# Varying a minibinder against a Bacteroidota nucleotidyltransferase domain

The target is a polymerase beta nucleotidyltransferase domain-containing protein from Bacteroidota, possibly a single domain of it.

Target sequence: MYSREIAIKTAEKFVSDCIKSGLNIEKAVLFGSYAKNEQRKFSDIDIALISSQFTLKFLRNNKLTSKINIYYPDIEVHHFNTDYFNSGDPFIYEINETGYELQFKKDS

Starting minibinder: MSKYLKQIEKLLEELEKTDDEETKIKIQAKILGLMEAFVKIKGSEMLKKIFEALKSAVKNDPKISPNKFVMYAMAFIGYQ

Modelled complex:
Amino acid sequence: MYSREIAIKTAEKFVSDCIKSGLNIEKAVLFGSYAKNEQRKFSDIDIALISSQFTLKFLRNNKLTSKINIYYPDIEVHHFNTDYFNSGDPFIYEINETGYELQFKKDS
Amino acid sequence: MSKYLKQIEKLLEELEKTDDEETKIKIQAKILGLMEAFVKIKGSEMLKKIFEALKSAVKNDPKISPNKFVMYAMAFIGYQ
């Protein structure tokens, strides 16, 4: 189990590694139990990743991040297309209400 | 791509479309079995590590989320 602060640091490193791998990550949000500081021993670090490179094709999205994610076994990624993330979906609303926006340097 | 890897990918597509928990568990078990068989054939240390990591994750959380299961399975079939 991580502290919330260590989970944030770990998630920010994961996002940085995704960017180094060639992904254009526009926004990343820690949500779920770690964002609420309600994590337990086996809680996953829930991260929303937002990119125009993500689509509705769940398996293809996972293929883009899985090669990095395998080195971060406690991180669970939720992929969102940029335009879709601006929708009124209740799940996205909760992420925005309770989440912590991760800090990272975008690909230049 | 190997027949095993193509079959795993097909089962992942079925898993994505399935809402029934009992059926999800059965599909996951089939994928794990194919991964195990493929590791025995290839003998790759990296493929073995990915398989063992997924097997352990499923054992520790029988209701593993689809995102986490797919992450390990996609890493396995995409290993270069």
């Amino acid at each position: 189990m991580y502290s919330r602060e260590i989970a944030i640091k770990t998630a920010e490193k994961f996002v940085s590694d995704c960017i180094k791998s060639g992904l254009n990550i526009e926004k990343a949000v820690l949500f779920g139990s770690y964002a609420k500081n309600e994590q337990r021993k086996f809680s996953d670090i829930d991260i929303a990743l937002i990119s125009s490179q993500f689509t509705l094709k769940f398996l293809r999205n996972n293929k883009l991040t899985s090669k990095i994610n395998i080195y971060y076994p406690d991180i669970e990624v939720h992929h969102f297309n940029t335009d879709y993330f601006n929708s009124g979906d209740p799940f996205i609303y909760e992420i925005n209400e309770t989440g912590y926006e991760l800090q990272f340097k975008k690909d230049s | 791509m190997s027949k095993y890897l193509k079959q795993i990918e097909k089962l992942l597509e079925e898993l994505e479309k399935t809402d029934d928990e009992e059926t999800k568990i059965k599909i996951q078990a089939k994928i794990l079995g194919l991964m195990e068989a493929f590791v025995k054939i290839k003998g790759s240390e990296m493929l073995k590590k990915i398989f063992e990591a997924l097997k352990s994750a499923v054992k520790n959380d029988p209701k593993i989320s689809p995102n986490k299961f797919v992450m390990y399975a996609m890493a396995f079939i995409g290993y270069q």

Every structure and binding outcome described here was predicted by computation, and none was measured.

## The middle of binder helix 4

Trial 1 made the mutation M71L in helix 4 of the binder, where Met71 lay against the target's Ser66, Asn69 and Ile70. The variant ranked worse than the parent sequence, and no reliable bound structure emerged. Leucine is similarly hydrophobic but branched and shorter, so this site may need the reach and flexibility of methionine.

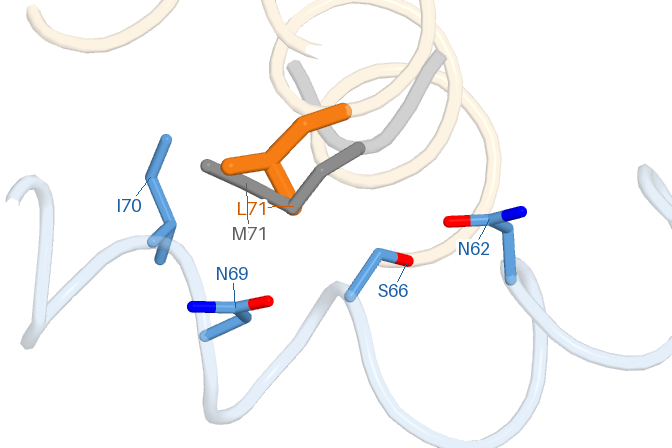
M71L near target Asn62, Ser66, Asn69 and Ile70, with the old side chain in gray, the new one in orange and the target's residues in blue. The close-ups each come from a single predicted structure, whose polar contacts are dashed; the text follows the consensus of the predictions, so the two can differ.

Trial 2 combined E13F/I50L/M71T/M74Y. In the parent sequence, Glu13 touched target Leu59, Ile50 touched target Ile70, Met74 met target Lys63, and Met71 sat as just described. The combination underperformed in silico, and its placement on the target was uncertain. Losing Met71 again may have contributed, but the mutations could not be judged separately.

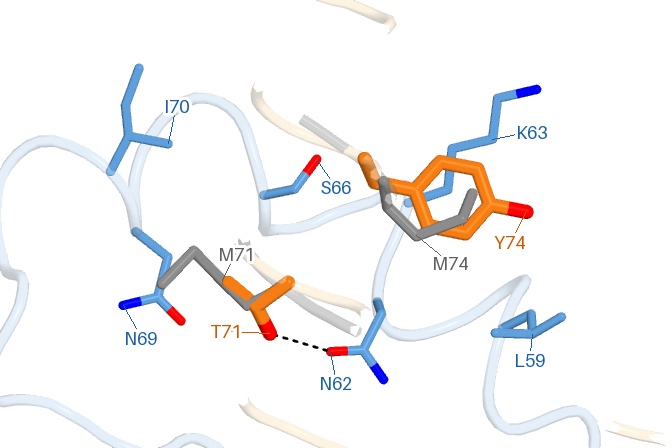
M71T and M74Y with target Leu59, Asn62, Lys63, Ser66, Asn69 and Ile70.

In trial 3, A75D replaced a helix 4 alanine that rested on target Ser66. This was computed to be unfavorable and left no dependable model of the complex. Aspartate is larger than alanine and costly to strip of water, which probably suited such close packing poorly.

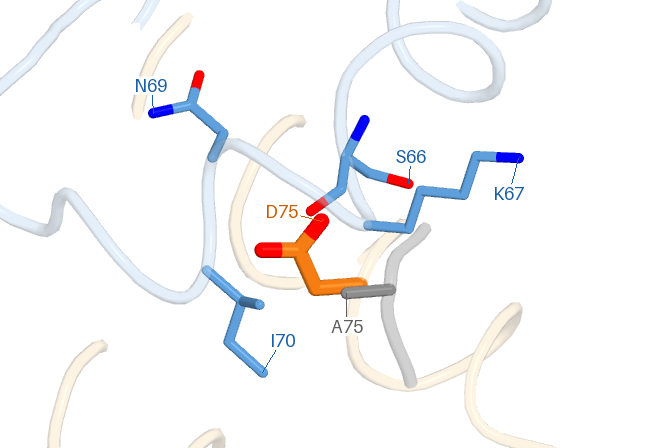
A75D beside target Ser66, Lys67, Asn69 and Ile70.

## Around the target's strand, Phe58 and Leu59

Trial 4 tested N67D. The binder's Asn67 lay against the target's Phe58 and Glu76 and hydrogen-bonded to the backbone of target Val77, in a strand. The variant ranked worse, with no trustworthy binding mode. Aspartate has nearly the same shape, but it lacks the amide that can donate a hydrogen bond, and its charge may have been repelled by target Glu76.

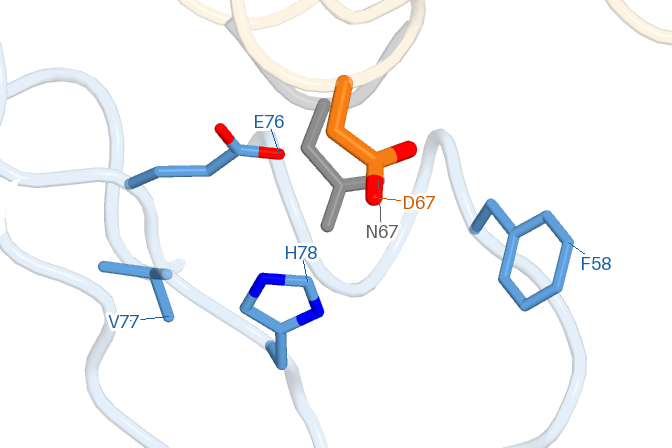
N67D with target Phe58, Glu76, Val77 and His78.

Trial 5 introduced E16M/K68R/V70Y/Y72L. The binder's Glu16 had touched target Phe58, while Lys68 formed a salt bridge with target Asp44 and a hydrogen bond to the backbone of target Pro73. Binder Val70 nestled among the target's Phe58, Leu59 and Asn62, and binder Tyr72 leaned on target Ile70. The set was computed to be unfavorable, and the complex could not be modeled with confidence. Tyrosine may have been too bulky for the valine's place, though any of the four could have been responsible.

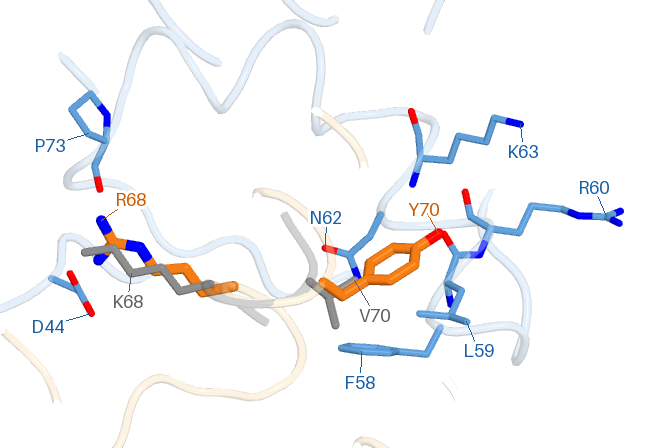
V70Y and K68R, with the variant laid onto the earlier design's pose, near target Asp44, Phe58, Leu59, Asn62 and Pro73.

Trial 6 made L12I in binder helix 1, where Leu12 contacted target Leu59. It underperformed the parent sequence in silico and yielded no convincing bound arrangement. Isoleucine has the same volume but branches closer to the backbone, suggesting that shape mattered here as well as hydrophobicity.

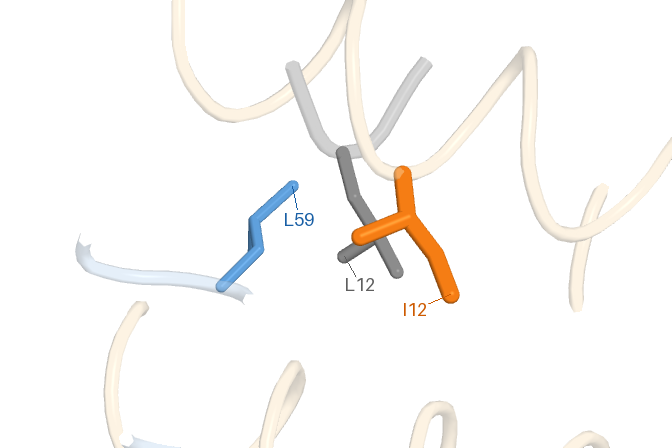
L12I next to target Leu59.

## The binder's C-terminus and helix 1

Trial 7 tested Y79F at the end of helix 4, where Tyr79 had no consistent contact with the target. The variant ranked far better and became the parent sequence. Phe79 lay against target Lys67, and the backbone of binder Ala75 gained a hydrogen bond to target Ser66. Without a hydroxyl to keep solvated, the ring could presumably settle onto the hydrocarbon stretch of the lysine side chain.

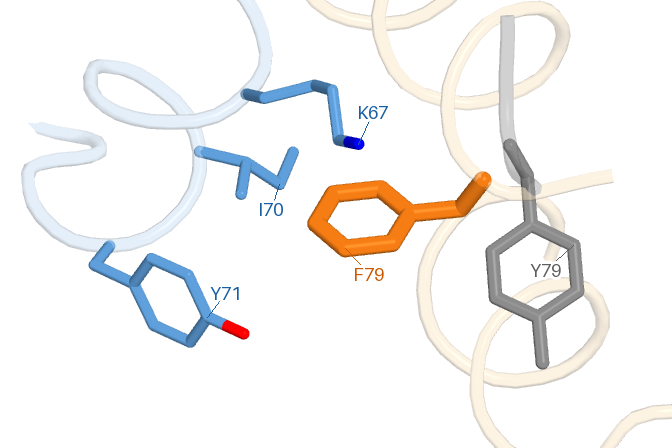
Y79F with target Lys67, Ile70 and Tyr71.

In trial 8, E13L replaced the helix 1 glutamate that touched target Leu59. The mutation was computed to be about neutral and was not kept. Leu13 touched the same residue, so a more hydrophobic side chain apparently added little to what glutamate's own carbons supplied.

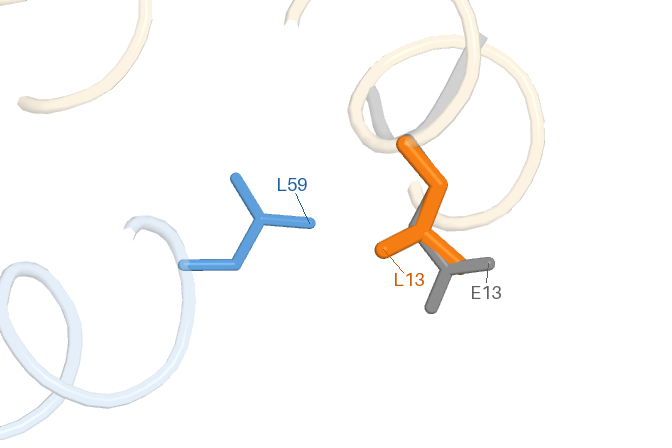
E13L beside target Leu59.

Trial 9 made F79L, removing the ring that rested on target Lys67. The variant ranked far worse. Leu79 made no lasting contact with the target, and the hydrogen bond from the backbone of binder Ala75 to target Ser66 disappeared. Binder Glu16 gained one to the backbone of target Phe58, which evidently did not compensate. Taken with the original tyrosine, this suggested that the site preferred a flat, nonpolar ring.

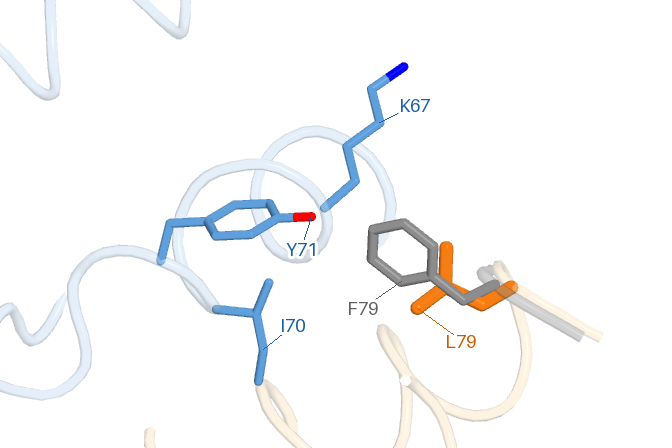
F79L with target Lys67, Ile70 and Tyr71.

Trial 10 combined E9D/E16G/I50L/M71I. The binder's Glu9 had only grazed target Leu59, Glu16 touched target Phe58, Ile50 touched target Ile70, and Met71 spanned the target's Ser66, Asn69 and Ile70. The combination was computed to be strongly unfavorable, with no reliable placement of the binder. Glycine tends to destabilize helices, and every replacement of Met71 had now accompanied a decline, but neither explanation was isolated here.

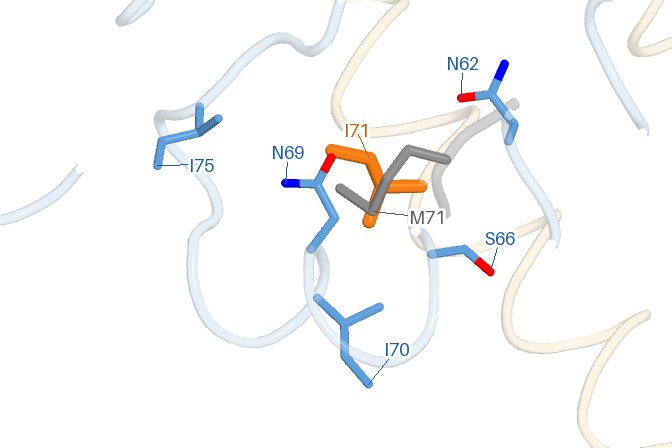
M71I among target Asn62, Ser66, Asn69, Ile70 and Ile75.

Trial 11 put L12F at the helix 1 leucine that met target Leu59. In silico, it underperformed by a wide margin. Phe12 still reached that target residue, but its binder neighbor Glu13 no longer did, perhaps because the larger ring held the helix away. With both isoleucine and phenylalanine faring worse, position 12 seemed to need leucine's particular shape.

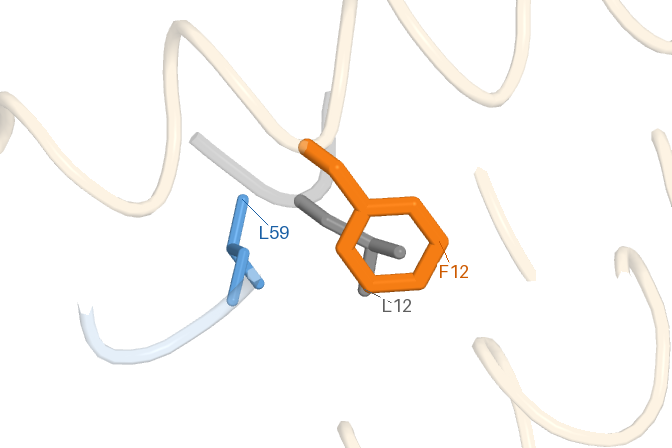
L12F next to target Leu59.

## The two ends of helix 4

Trial 12 tested P66L at the start of helix 4, where the binder's Pro66 only brushed target Phe58. The variant outperformed the parent sequence in silico and took its place. Leu66 packed against the target's aromatic ring, and its longer reach probably covered hydrophobic surface that proline had left exposed.

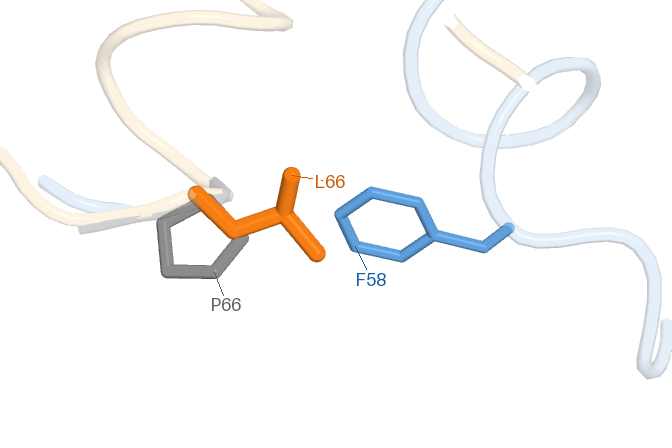
P66L beside target Phe58.

Trial 13 introduced E16V/L34N/A37K/G78L. The binder's Glu16 touched target Phe58, and Gly78 made only glancing contact with target Lys67. Leu34 and Ala37, in binder helix 2, had no regular target partner. The set ranked better, and all four mutations were carried forward.

Val16 now met both Phe58 and Leu59 of the target, and Leu78 lay along the target's Lys63 and Lys67, while Asn34 and Lys37 stayed out of the interface. Binder Met74 additionally reached target Leu59 and Ser66, and binder Phe79 reached target Tyr71, although the hydrogen bond from the backbone of binder Ala75 was lost. Broader nonpolar packing was a plausible cause of the gain, but no single mutation could be credited.

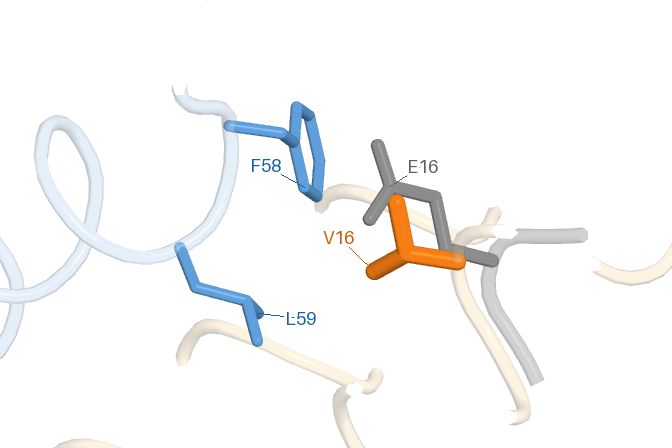
E16V with target Phe58 and Leu59.

Trial 14 combined L12F/E13L/M74L/L78F. The binder's Leu12 and Glu13 both touched target Leu59, Met74 contacted target Leu59, Lys63 and Ser66, and Leu78 covered target Lys63 and Lys67. The result was computed to be highly unfavorable.

Phe12 and Leu13 scarcely reached target Leu59. Leu74 met the target's Asn62 and Lys63 but lost Leu59 and Ser66, and Phe78 kept only target Lys67, from which binder Phe79 came away. L12F had been very costly alone and E13L neutral, so the former may explain much of the decline, leaving the effects of the helix 4 mutations unresolved.

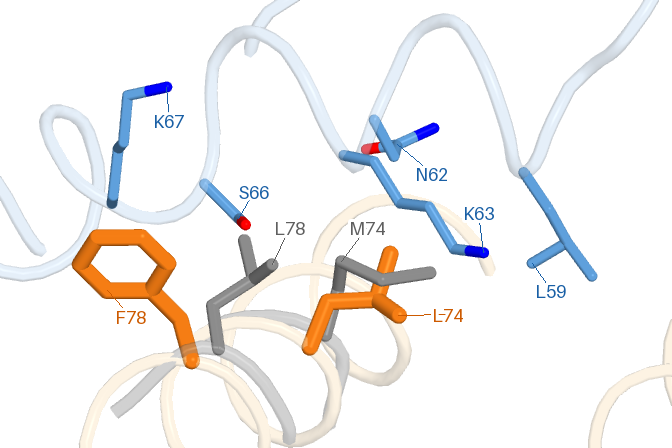
M74L and L78F with target Leu59, Asn62, Lys63, Ser66 and Lys67.

## The target's Asp44 loop and binder helix 3

In trial 15, K68Y replaced the binder lysine that formed a salt bridge with target Asp44. The variant ranked worse than the parent sequence. Tyr68 hydrogen-bonded to the backbone of target Pro73 instead, and this neutral interaction probably could not make up for the lost charge pair.

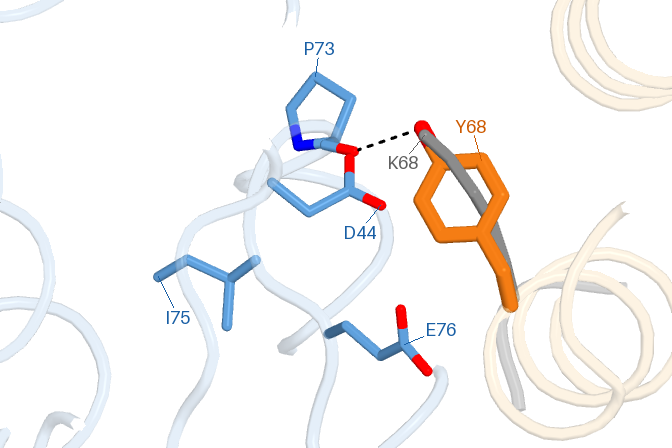
K68Y with target Asp44, Pro73, Ile75 and Glu76.

Trial 16 made E52L in binder helix 3, where Glu52 had no persistent contact with the target. The ranking was essentially unchanged, and the mutation was not retained. Leu52 also stayed clear of the target, which likely explained the lack of effect.

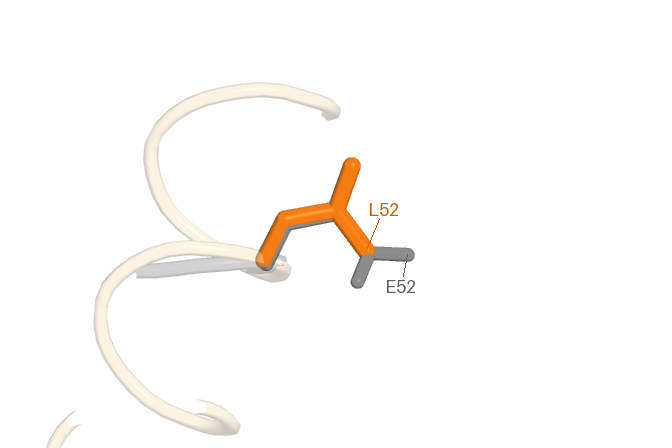
E52L, with no target residue close enough to be drawn.

## What the target wants from a binder

The best design overall came from trial 13 and carried E16V/L34N/A37K/P66L/G78L/Y79F. It ranked far better than the starting minibinder, and its interface was predicted with confidence.

Final sequence: MSKYLKQIEKLLEELVKTDDEETKIKIQAKILGNMEKFVKIKGSEMLKKIFEALKSAVKNDPKISLNKFVMYAMAFILFQ

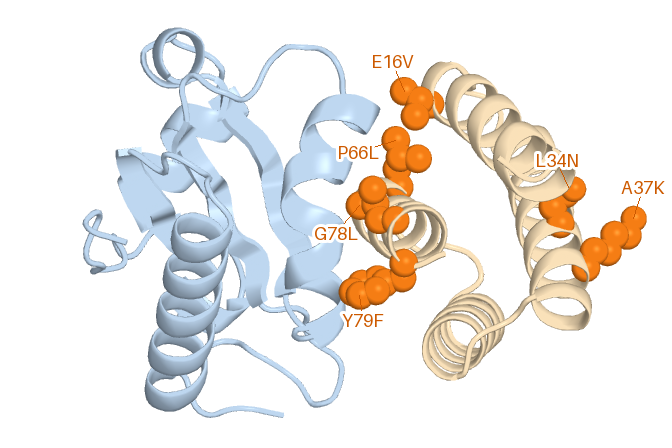
The whole final complex, with the target in pale blue, the binder in pale orange and the side chains that differ from the start as orange spheres.

The predictions favored a mostly nonpolar face on binder helix 4, laid along the target helix from Phe58 to Tyr71. Toward the Phe58 and Leu59 end, they favored leucine at binder positions 12 and 66, with Val16 and Val70 completing the patch. In the middle, they favored flexible Met71 and small Ala75, alongside Met74 and Tyr72. At the far end, Phe79 gave the largest predicted gain and finished against the target's Lys67, Ile70 and Tyr71, with binder Leu78 beside it and binder Met46 and Ile50 nearby. The evidence for Val16 and Leu78 came only from a combined trial, and Ile50, Val70, Tyr72 and Met74 were never varied alone.

At the polar edge, the predictions favored a neutral amide at binder position 67, bonded to the backbone of target Val77, and lysine at binder position 68, facing target Asp44. Binder Ser65, which was not varied, hydrogen-bonded to target Glu76.

They argued against aspartate at binder positions 67 and 75, tyrosine at 68, leucine at 71, isoleucine or phenylalanine at 12, and tyrosine or leucine at 79. Leucine at binder position 13 or 52 brought no computed benefit, so added hydrophobicity appeared useful only where its shape fit the target's surface.